The target was UPF0342 protein CTC_01059 from Clostridium.

Target sequence: MNLYDKAHELARVLKDCPEVVELRNTSVKMKENEDNLKMLKDFRQLQYEAYYEQLNNEKISEETETKLNKLGSIIAMNKTVSNYLEAESRFAVIWEDLIKILNEAVDVDLSFESKK

Starting antibody Fv, with heavy and light chains each numbered sequentially: VH: EVQLVESGGGLVQPGGSLRLSCAASGFGFIVYSMNWVRQAPGKGLEWVGEIGLISPSKTTHYAESVKGRFTISRDDSKNSLYLQMNSLKTEDTAVYYCAREFRFTYGFTIYDLLPMPWGQGTTVTVSS VL: DIVMTQTPLSLSVTPGQPASISCKSSQSLRGFLGRYSLNWVLQKPGQSPQRLIYEAHIRRSGVPDRFSGSGSGTDFTLKISRVEAEDVGVYYCMQIRRTWTFGQGTKLEIK

The predicted pose of the binder on its target:
């Protein structure tokens, strides 16, 4: 049994799966316009800020929500940025599934939290 | 104040169609994923499906029990969520709730937080 | 799909006594920064569901401190230290990691 042979087999399957192909294609298009890259970066930062505001205060601040709504509306009309965001979201599901499979195989709780 | 108000429920025959609406107010609708949940009489809660944010390709997911028969859509300009129900069956009889979720991806990690708020529900009855 | 299993399905409790509800998931619910995508929801008679606990441990604003959530990984518990008449209803655990799934519900009644 060769662990790395199996890992390369997985990588070959990943390379050609529709979600990765779409992620790659949309990423290439994103790189063609630096304004789109900045738009994506700004949106990500606002989403992250909104997440922590909601987690800590149970509410998104009016300032953050207003910015997020405004930028979200602009992104909705930008096919290049919105297509990338959708592709990234679809791939994230696959990525988390793969990591979960590997974590279950390793079966070690590195947090050292007590089990009930 | 944050509100979700469902409407469009009613009595319909098996094989019929019905369209539910969920009107949102008091929050930035476009930044939330939206979900439909139902509860048959005397039964527990059952997730029906979800629709993500971001046009033009708002991703939808459905429970197997409704896949192919139900369609979720949203109109961000009207702060509204819809559930189109076709080929209705008696087991679709339930109170239908809409609910929001804050969900996004950053660095391939999925972030999700609380399904809040819930609407008051609208009743669908499918019977001969 | 992640299956959520609640026990017990029914509780009858004398006012002032504690109650405990268990929820087990078929997969780990551990999320970002060690937080959990597990929620406890109460549906009082004739009402829509309302949130009690999120992230497995955090009480929603306005929920009495007699409610507490605990657990990690796949095993979670909701405890009510002293049950009151207003606590009657059906309690659901639910997960939101991808799709949503609910436990079967636990009906709490006053004895």
């Amino acid at each position: 049994m060769n662990l790395y042979d199996k890992a390369h087999e997985l990588a070959r399957v990943l390379k050609d799966c529709p979600e990765v192909v779409e992620l790659r294609n949309t990423s290439v298009k994103m790189k063609e316009n630096e304004d789109n890259l900045k738009m994506l970066k700004d949106f990500r930062q606002l989403q992250y800020e909104a997440y922590y505001e909601q987690l800590n205060n149970e509410k998104i601040s009016e300032e953050t929500e207003t910015k997020l709504n405004k930028l979200g509306s602009i992104i909705a009309m930008n096919k290049t940025v919105s297509n990338y965001l959708e592709a990234e979201s679809r791939f994230a599901v696959i990525w988390e599934d793969l990591i979960k499979i590997l974590n279950e195989a390793v079966d070690v709780d590195l947090s050292f939290e007590s089990k009930k | 104040e944050v509100q979700l108000v469902e409407s469009g429920g009613g009595l319909v025959q098996p094989g019929g169609s019905l369209r539910l609406s969920c009107a949102a107010s008091g929050f930035g609708f476009i930044v939330y994923s939206m979900n439909w949940v139902r509860q048959a009489p005397g039964k527990g809660l059952e997730w029906v499906g979800e629709i993500g944010l971001i046009s033009p390709s708002k991703t939808t997911h459905y429970a197997e029990s409704v896949k192919g028969r139900f369609t979720i859509s949203r109109d961000d300009s009207k702060n509204s969520l819809y559930l189109q129900m076709n080929s209705l069956k008696t087991e679709d009889t339930a109170v239908y709730y809409c609910a929001r979720e804050f969900r996004f991806t950053y660095g391939f990690t999925i972030y999700d937080l609380l399904p809040m708020p819930w609407g008051q529900g609208t009743t669908v009855t499918v019977s001969s | 799909d992640i299956v959520m299993t609640q026990t017990p399905l029914s509780l009858s409790v004398t006012p002032g006594q504690p109650a405990s509800i268990s929820c087990k998931s078929s997969q780990s619910l551990r999320g970002f920064l060690g937080r959990y995508s597990l929620n406890w929801v109460l549906q009082k008679p004739g009402q829509s569901p309302q949130r009690l606990i999120y992230e497995a441990h955090i009480r929603r604003s306005g929920v009495p401190d007699r409610f507490s959530g605990s657990g990690s990984g796949t095993d979670f518990t909701l405890k009510i230290s002293r049950v009151e008449a207003e606590d009657v209803g059906v309690y659901y655990c639910m997960q939101i990691r991808r799709t949503w799934t609910f436990g079967q519900g636990t009906k709490l009644e006053i004895k």

Every structure and binding outcome described here was predicted by computation, and none was measured.

## Heavy S57T/F102H/F108M

The first mutant changed three heavy-chain residues. Ser57 had hydrogen-bonded to target Glu86, Phe102 had rested against target Ala50, Tyr51 and Gln54, and Phe108 had nestled among target Leu23, Glu88, Phe91 and Trp95. The combination was strongly disfavored by the calculation.

The mutant could not be placed reliably on the target. Removing two phenyl rings from CDR-H3 may have cost important packing, but the three effects could not be separated. The starting design remained the parent sequence.

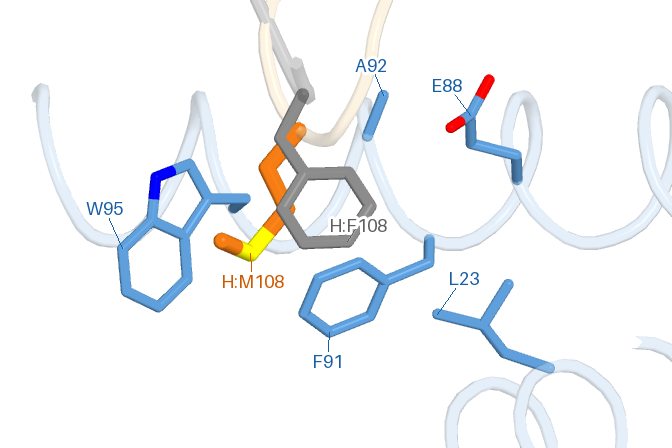
Heavy F108M beside target Leu23, Glu88, Phe91 and Trp95, with the old side chain gray, the new one orange and target residues blue. The close-ups each come from a single predicted structure, whose polar contacts are dashed; the text goes by what most predictions agree on, which may be fewer bonds.

## Heavy F102H

The substitution at heavy Phe102, which lay against target Ala50, Tyr51 and Gln54, was next made alone. It was predicted to weaken binding greatly.

The histidine only grazed target Ala50 and Ile60. Heavy Leu113 also lost target Gln54, and the light chain lost contacts with target Lys100 and Glu113. The smaller, more polar ring probably could not replace phenylalanine's packing, a defect that may also have accounted for the first result.

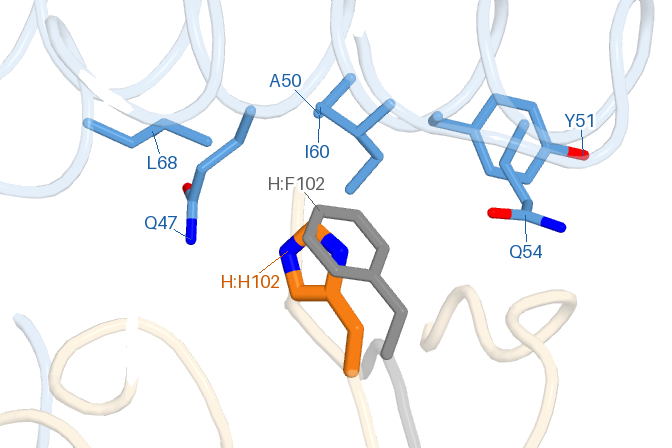
Heavy F102H with target Ala50, Tyr51, Gln54 and Ile60.

## Heavy Y111R

Heavy Tyr111 in CDR-H3, whose ring met target Tyr48 and Tyr51, became arginine. Computed binding went down sharply.

No dependable model of the complex emerged. A flexible, charged side chain was presumably a poor substitute for a broad ring in this cluster of tyrosines.

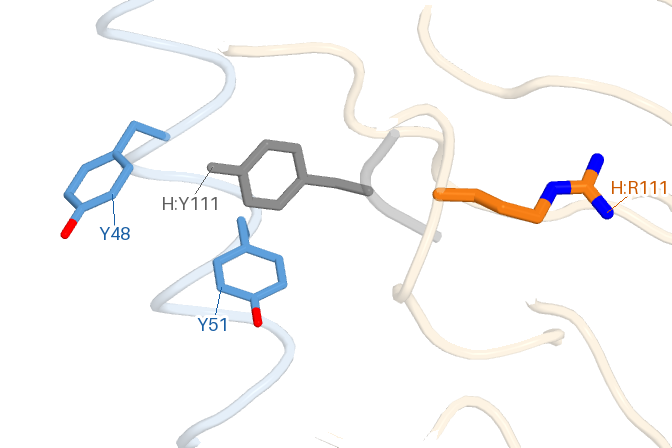
Heavy Y111R next to target Tyr48 and Tyr51.

## Heavy S55A

Alanine replaced heavy Ser55, a CDR-H2 residue joined to target Ser82 by a backbone hydrogen bond. Predicted binding was essentially unchanged, and the parent sequence was kept.

The alanine made only glancing contact with target Ala76 and Ser82, and the salt bridge from light Arg30 to target Glu113 disappeared. Neither that bridge nor the hydrogen bond seemed to contribute much.

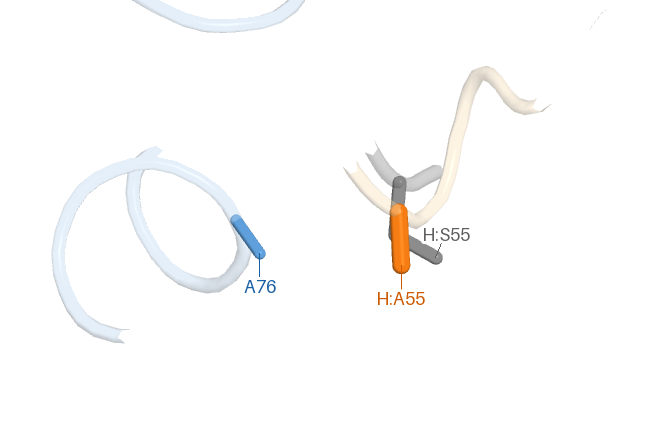
Heavy S55A near target Ala76.

## Light R60S

Light Arg60 in CDR-L2, which only brushed target Glu58, was shortened to serine. The substitution was expected to enhance affinity, and this mutant became the parent sequence.

The serine touched target Glu58 just as lightly, so the contacts did not explain the gain.

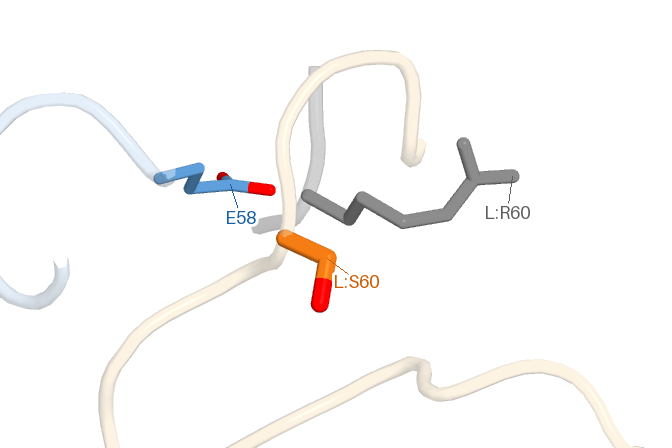
Light R60S beside target Glu58.

## Heavy S57N

Heavy Ser57 in CDR-H2, hydrogen-bonded to target Glu86, was changed to asparagine. The calculation had no clear preference, and the substitution was not retained.

The asparagine found no lasting partner, while heavy Thr105 gained a backbone hydrogen bond to target Arg44. Either the serine's bond was dispensable or the new one offset its loss.

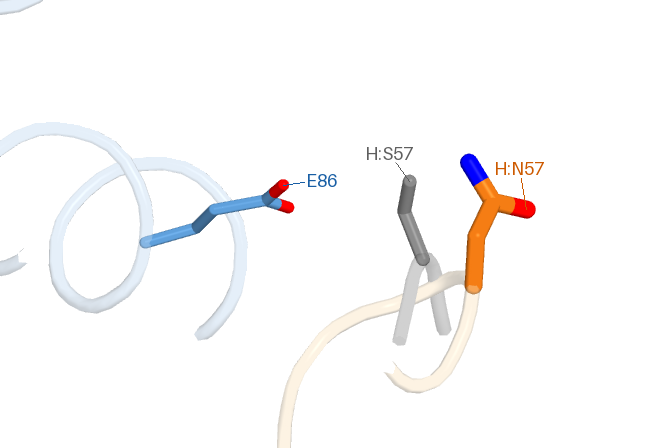
Heavy S57N with target Glu86.

## Light I58R

Arginine took the place of light Ile58, a CDR-L2 residue in marginal contact with target Leu55. Computed binding stayed about level, leaving the parent sequence in place.

The arginine settled against target Leu55, as its long aliphatic stem would allow, but heavy Thr59 lost its hydrogen bond to target Glu86. The two changes may have balanced.

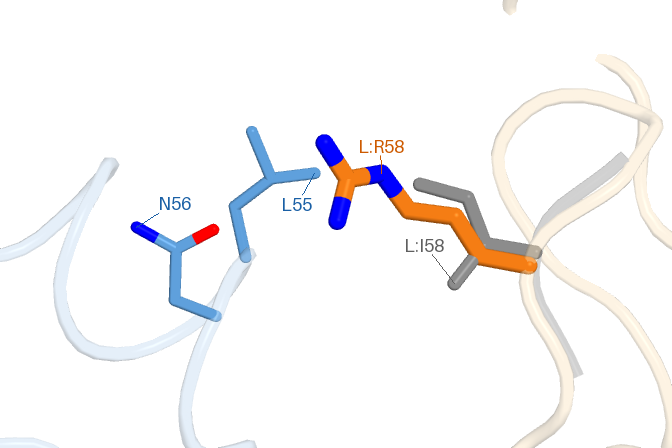
Light I58R near target Leu55 and Asn56.

## Heavy G28S/T59S with light S61L

This mutant altered three hydrogen-bonding positions. Heavy Gly28 and light Ser61 had made backbone bonds to target Glu65 and Glu58, respectively, and heavy Thr59 had bonded to target Glu86. The mutant was expected to be a weaker binder and was set aside.

Heavy Ser28 lay against target Glu65 and Asn69 without the backbone bond. Heavy Ser59 and light Leu61 preserved their bonds, and the leucine added packing against target Glu58. Elsewhere, heavy Phe102 reached target Ile60, and heavy Tyr32 lost a hydrogen bond to target Gln54. The lost bonds may have outweighed the extra packing, although no single substitution could be blamed.

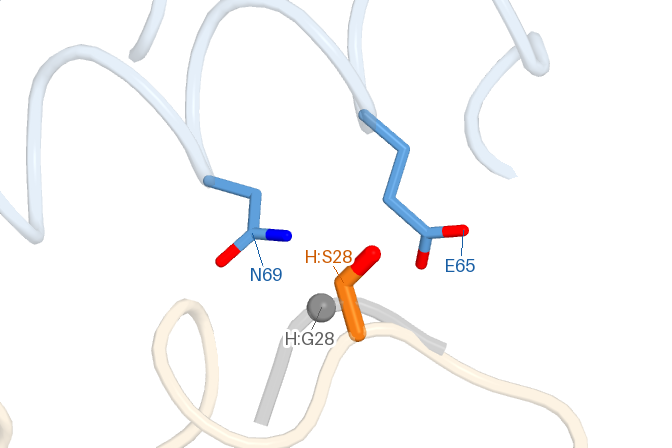
Heavy G28S beside target Glu65 and Asn69.

## Heavy I30G

Heavy Ile30 in CDR-H1, which leaned on target Asn69 and Ser73, was reduced to glycine. The change was predicted to weaken binding.

Only a faint contact with target Asn69 survived. Heavy Tyr32 switched its hydrogen bond from target Gln54 to Glu65, and both it and heavy Phe102 gained packing against target Ile60. These adjustments apparently did not replace the isoleucine's cover of the helix, and glycine may also have loosened the loop.

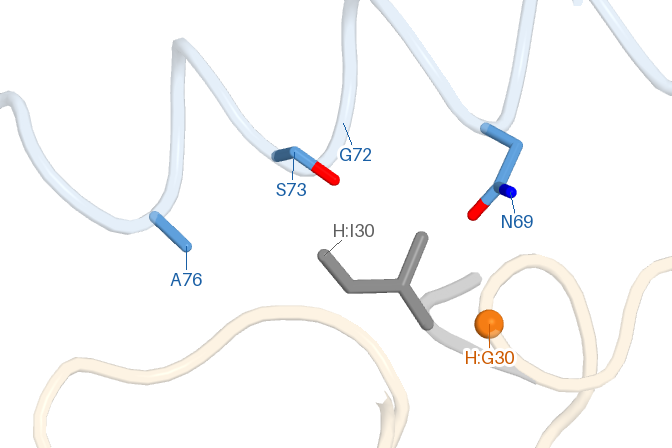
Heavy I30G with target Asn69, Gly72, Ser73 and Ala76.

## Heavy I30G/F108G/I110T

The same glycine substitution, opposite target Asn69 and Ser73, was combined with two in CDR-H3. Heavy Phe108 had contacted target Leu23, Glu88, Phe91 and Trp95, and heavy Ile110 had covered target Ala92 and Val93. Computed binding went down.

Both glycines merely skimmed the target, while heavy Thr110 exchanged nonpolar packing for backbone and side-chain hydrogen bonds to target Glu96. Heavy Tyr111 gained a bond to target Tyr48, but heavy Tyr32 and Thr59 lost theirs. The new polar contacts probably failed to repay the lost hydrophobic surface. Because I30G was already disfavored alone, the cost of the other substitutions remained uncertain.

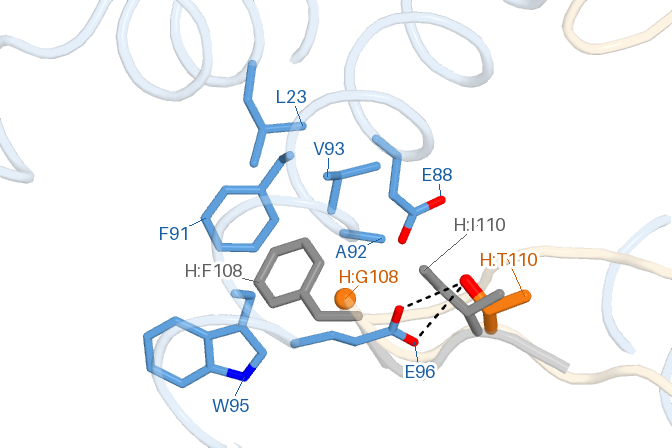
Heavy F108G/I110T among target Leu23, Phe91, Ala92, Val93, Trp95 and Glu96.

## Heavy L113I

Heavy Leu113 in CDR-H3, seated against target Tyr51, Gln54 and Leu55, was exchanged for its isomer. Affinity was expected to remain about the same, and the parent sequence stood.

Isoleucine met the same residues, although heavy Tyr32 lost its bond to target Gln54. The site seemed to accept either branching pattern in an aliphatic side chain of this size.

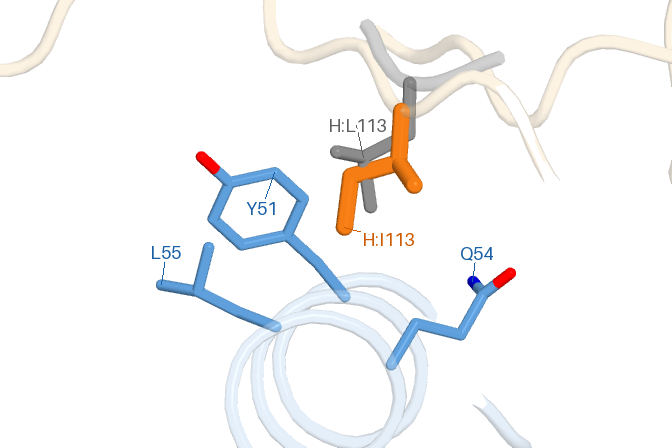
Heavy L113I against target Tyr51, Gln54 and Leu55.

## Heavy S57K/T105Q with light R98F

Before these substitutions, heavy Ser57 had bonded to target Glu86, and heavy Thr105 had fitted against target Glu88 and Ala92. Light Arg98 had touched target Val93 and formed salt bridges with target Glu96 and Asp97, despite the nearby positive charge of target Lys100. The mutant was expected to be a much weaker binder.

Neither heavy Lys57 nor light Phe98 held a steady contact, and light Gln27 lost its bond to target Lys100. Heavy Gln105 still touched target Ala92 and made a backbone hydrogen bond to target Arg44. Loss of the salt bridges was a plausible cause, though it was not tested separately.

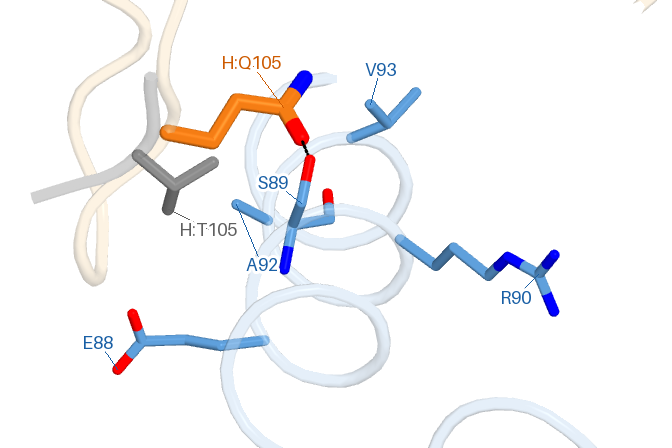
Heavy T105Q near target Glu88, Ser89 and Ala92.

## Heavy Y106D/P115V with light I58R

In CDR-H3, heavy Tyr106 had lain against target Arg44 and Tyr48, while heavy Pro115 scarcely reached target Gln54. Both were replaced along with light Ile58, which brushed target Leu55. The combination was predicted to strengthen binding and became the parent sequence.

Heavy Asp106 hydrogen-bonded to target Tyr48, and heavy Val115 remained peripheral. Light Arg58 packed against target Leu55 and bonded to its backbone. Target Arg44 gained packing from heavy Phe104 and a backbone hydrogen bond with heavy Thr105, while contacts with target Leu23 and Val93 thinned.

A small acidic residue near target Arg44 may have helped the loop settle. Light I58R had been neutral alone, which suggested that at least one heavy-chain substitution was needed, without showing which.

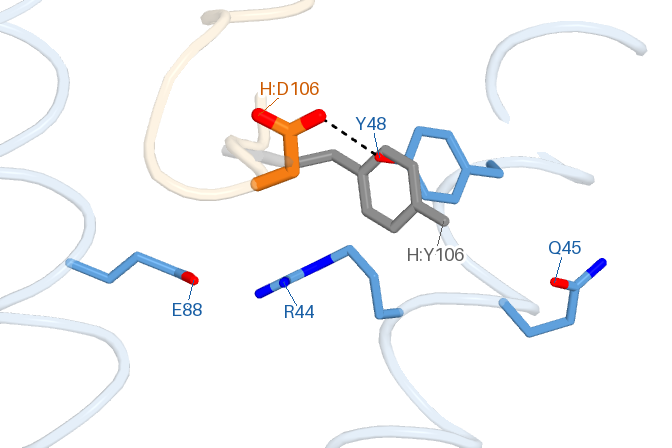
Heavy Y106D with target Arg44, Gln45, Tyr48 and Glu88.

## Heavy Y111G

Heavy Tyr111, still set against target Tyr48 and Tyr51, was cut back to glycine. This was expected to reduce affinity severely.

The glycine retained only a trace of contact with target Tyr51. Despite small gains elsewhere, heavy Phe104 lost target Arg44, heavy Ile30 lost target Ser73, and light Arg30 lost a salt bridge to target Asp109. Together with the arginine mutant, this suggested that the aromatic ring anchored the wider interface.

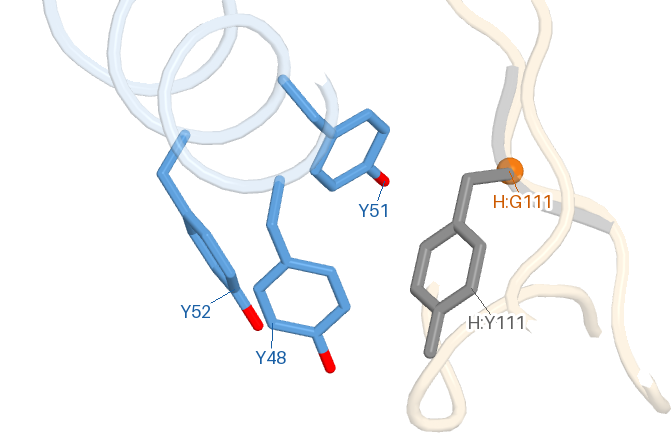
Heavy Y111G beside target Tyr48, Tyr51 and Tyr52.

## Heavy G28S

Heavy Gly28, with its backbone hydrogen bond to target Glu65, was now changed to serine on its own. The mutant was neither favored nor disfavored by the calculation and was not carried forward.

This time the serine kept the bond while packing against target Glu65 and Asn69. Heavy Val31 and Phe102 added contacts with target Asn69 and Ile60, respectively, to no evident benefit. The earlier decline with G28S may therefore have depended on its companion substitutions or on the different parent sequence.

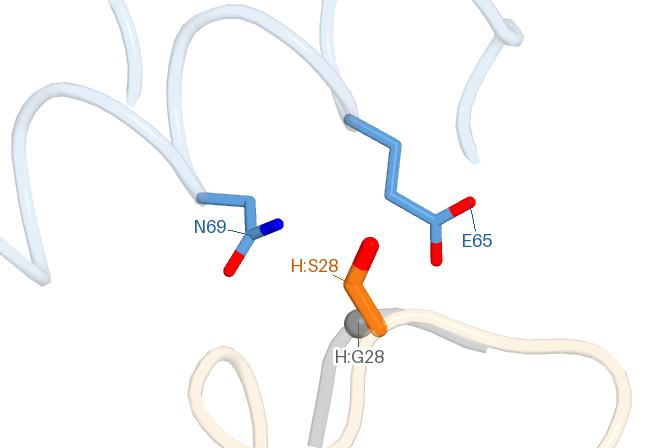
Heavy G28S with target Glu65 and Asn69.

## Heavy T105E

Glutamate replaced heavy Thr105, which had made a backbone hydrogen bond to target Arg44 and rested against target Glu88, Ser89 and Ala92. The substitution was disfavored by the calculation.

The glutamate kept the backbone bond and added a hydrogen bond to target Ser89, but no longer packed against target Glu88. Neighboring heavy Asp106 formed a salt bridge with target Arg44 while also drawing close to target Glu88. Crowded negative charges, or the poorer fit of a longer side chain, probably outweighed the new bonds.

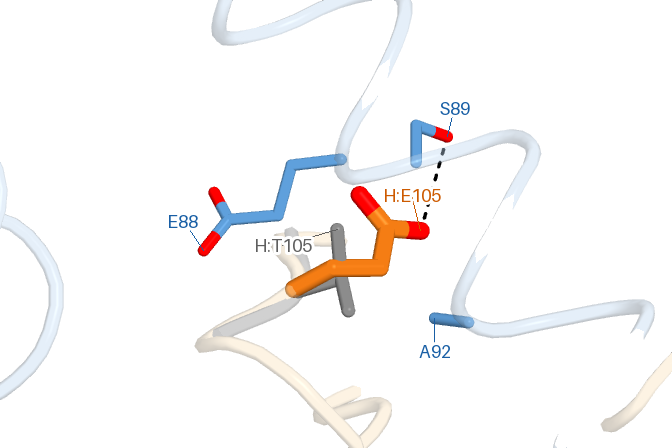
Heavy T105E near target Glu88, Ser89 and Ala92.

## The resulting design

The best design carried heavy Y106D/P115V and light I58R/R60S, and it was expected to be a much stronger binder than the starting antibody. Its interface was predicted with confidence.

Final sequence: VH: EVQLVESGGGLVQPGGSLRLSCAASGFGFIVYSMNWVRQAPGKGLEWVGEIGLISPSKTTHYAESVKGRFTISRDDSKNSLYLQMNSLKTEDTAVYYCAREFRFTDGFTIYDLLVMPWGQGTTVTVSS VL: DIVMTQTPLSLSVTPGQPASISCKSSQSLRGFLGRYSLNWVLQKPGQSPQRLIYEAHRRSSGVPDRFSGSGSGTDFTLKISRVEAEDVGVYYCMQIRRTWTFGQGTKLEIK

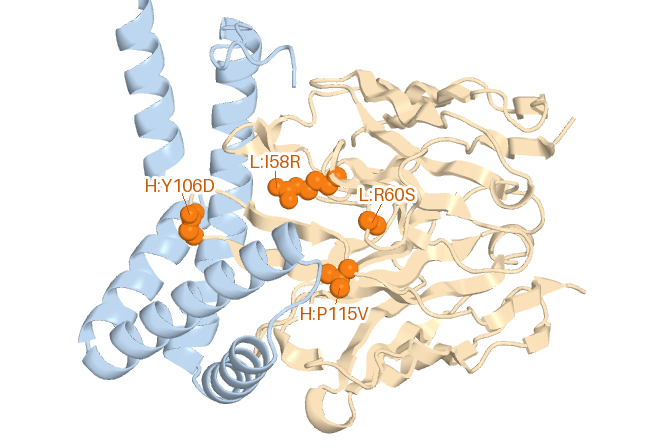
The whole final complex, with the target pale blue, the binder pale orange and side chains that differ from the start as orange spheres.

## What the target favored

The predictions chiefly favored aromatic CDR-H3 side chains against the target helix bearing Tyr48 and Tyr51. Heavy Phe102 and Tyr111 had the clearest support, and either leucine or isoleucine served beside them at heavy position 113. Heavy Ile30 supplied useful nonpolar bulk near target Asn69. Heavy Phe104, Phe108 and Ile110 extended the packing, although their individual contributions were not isolated.

Around this core, the favored design paired light Arg30, Arg51, Arg97 and Arg98 with target Asp109, Glu58, Glu96 and Asp97, respectively. At light position 60, however, serine was preferred to arginine. The calculation also favored a compact, neutral threonine at heavy position 105, and heavy Asp106 in the company of heavy Val115 and light Arg58. Modest changes at heavy positions 28, 55 and 57 made little difference on their own.

The predictions argued against histidine at heavy position 102, loss of the ring at heavy 111, glycine at heavy 30, and a further negative charge at heavy 105 beside target Glu88. Additional contacts alone were no assurance of stronger computed binding.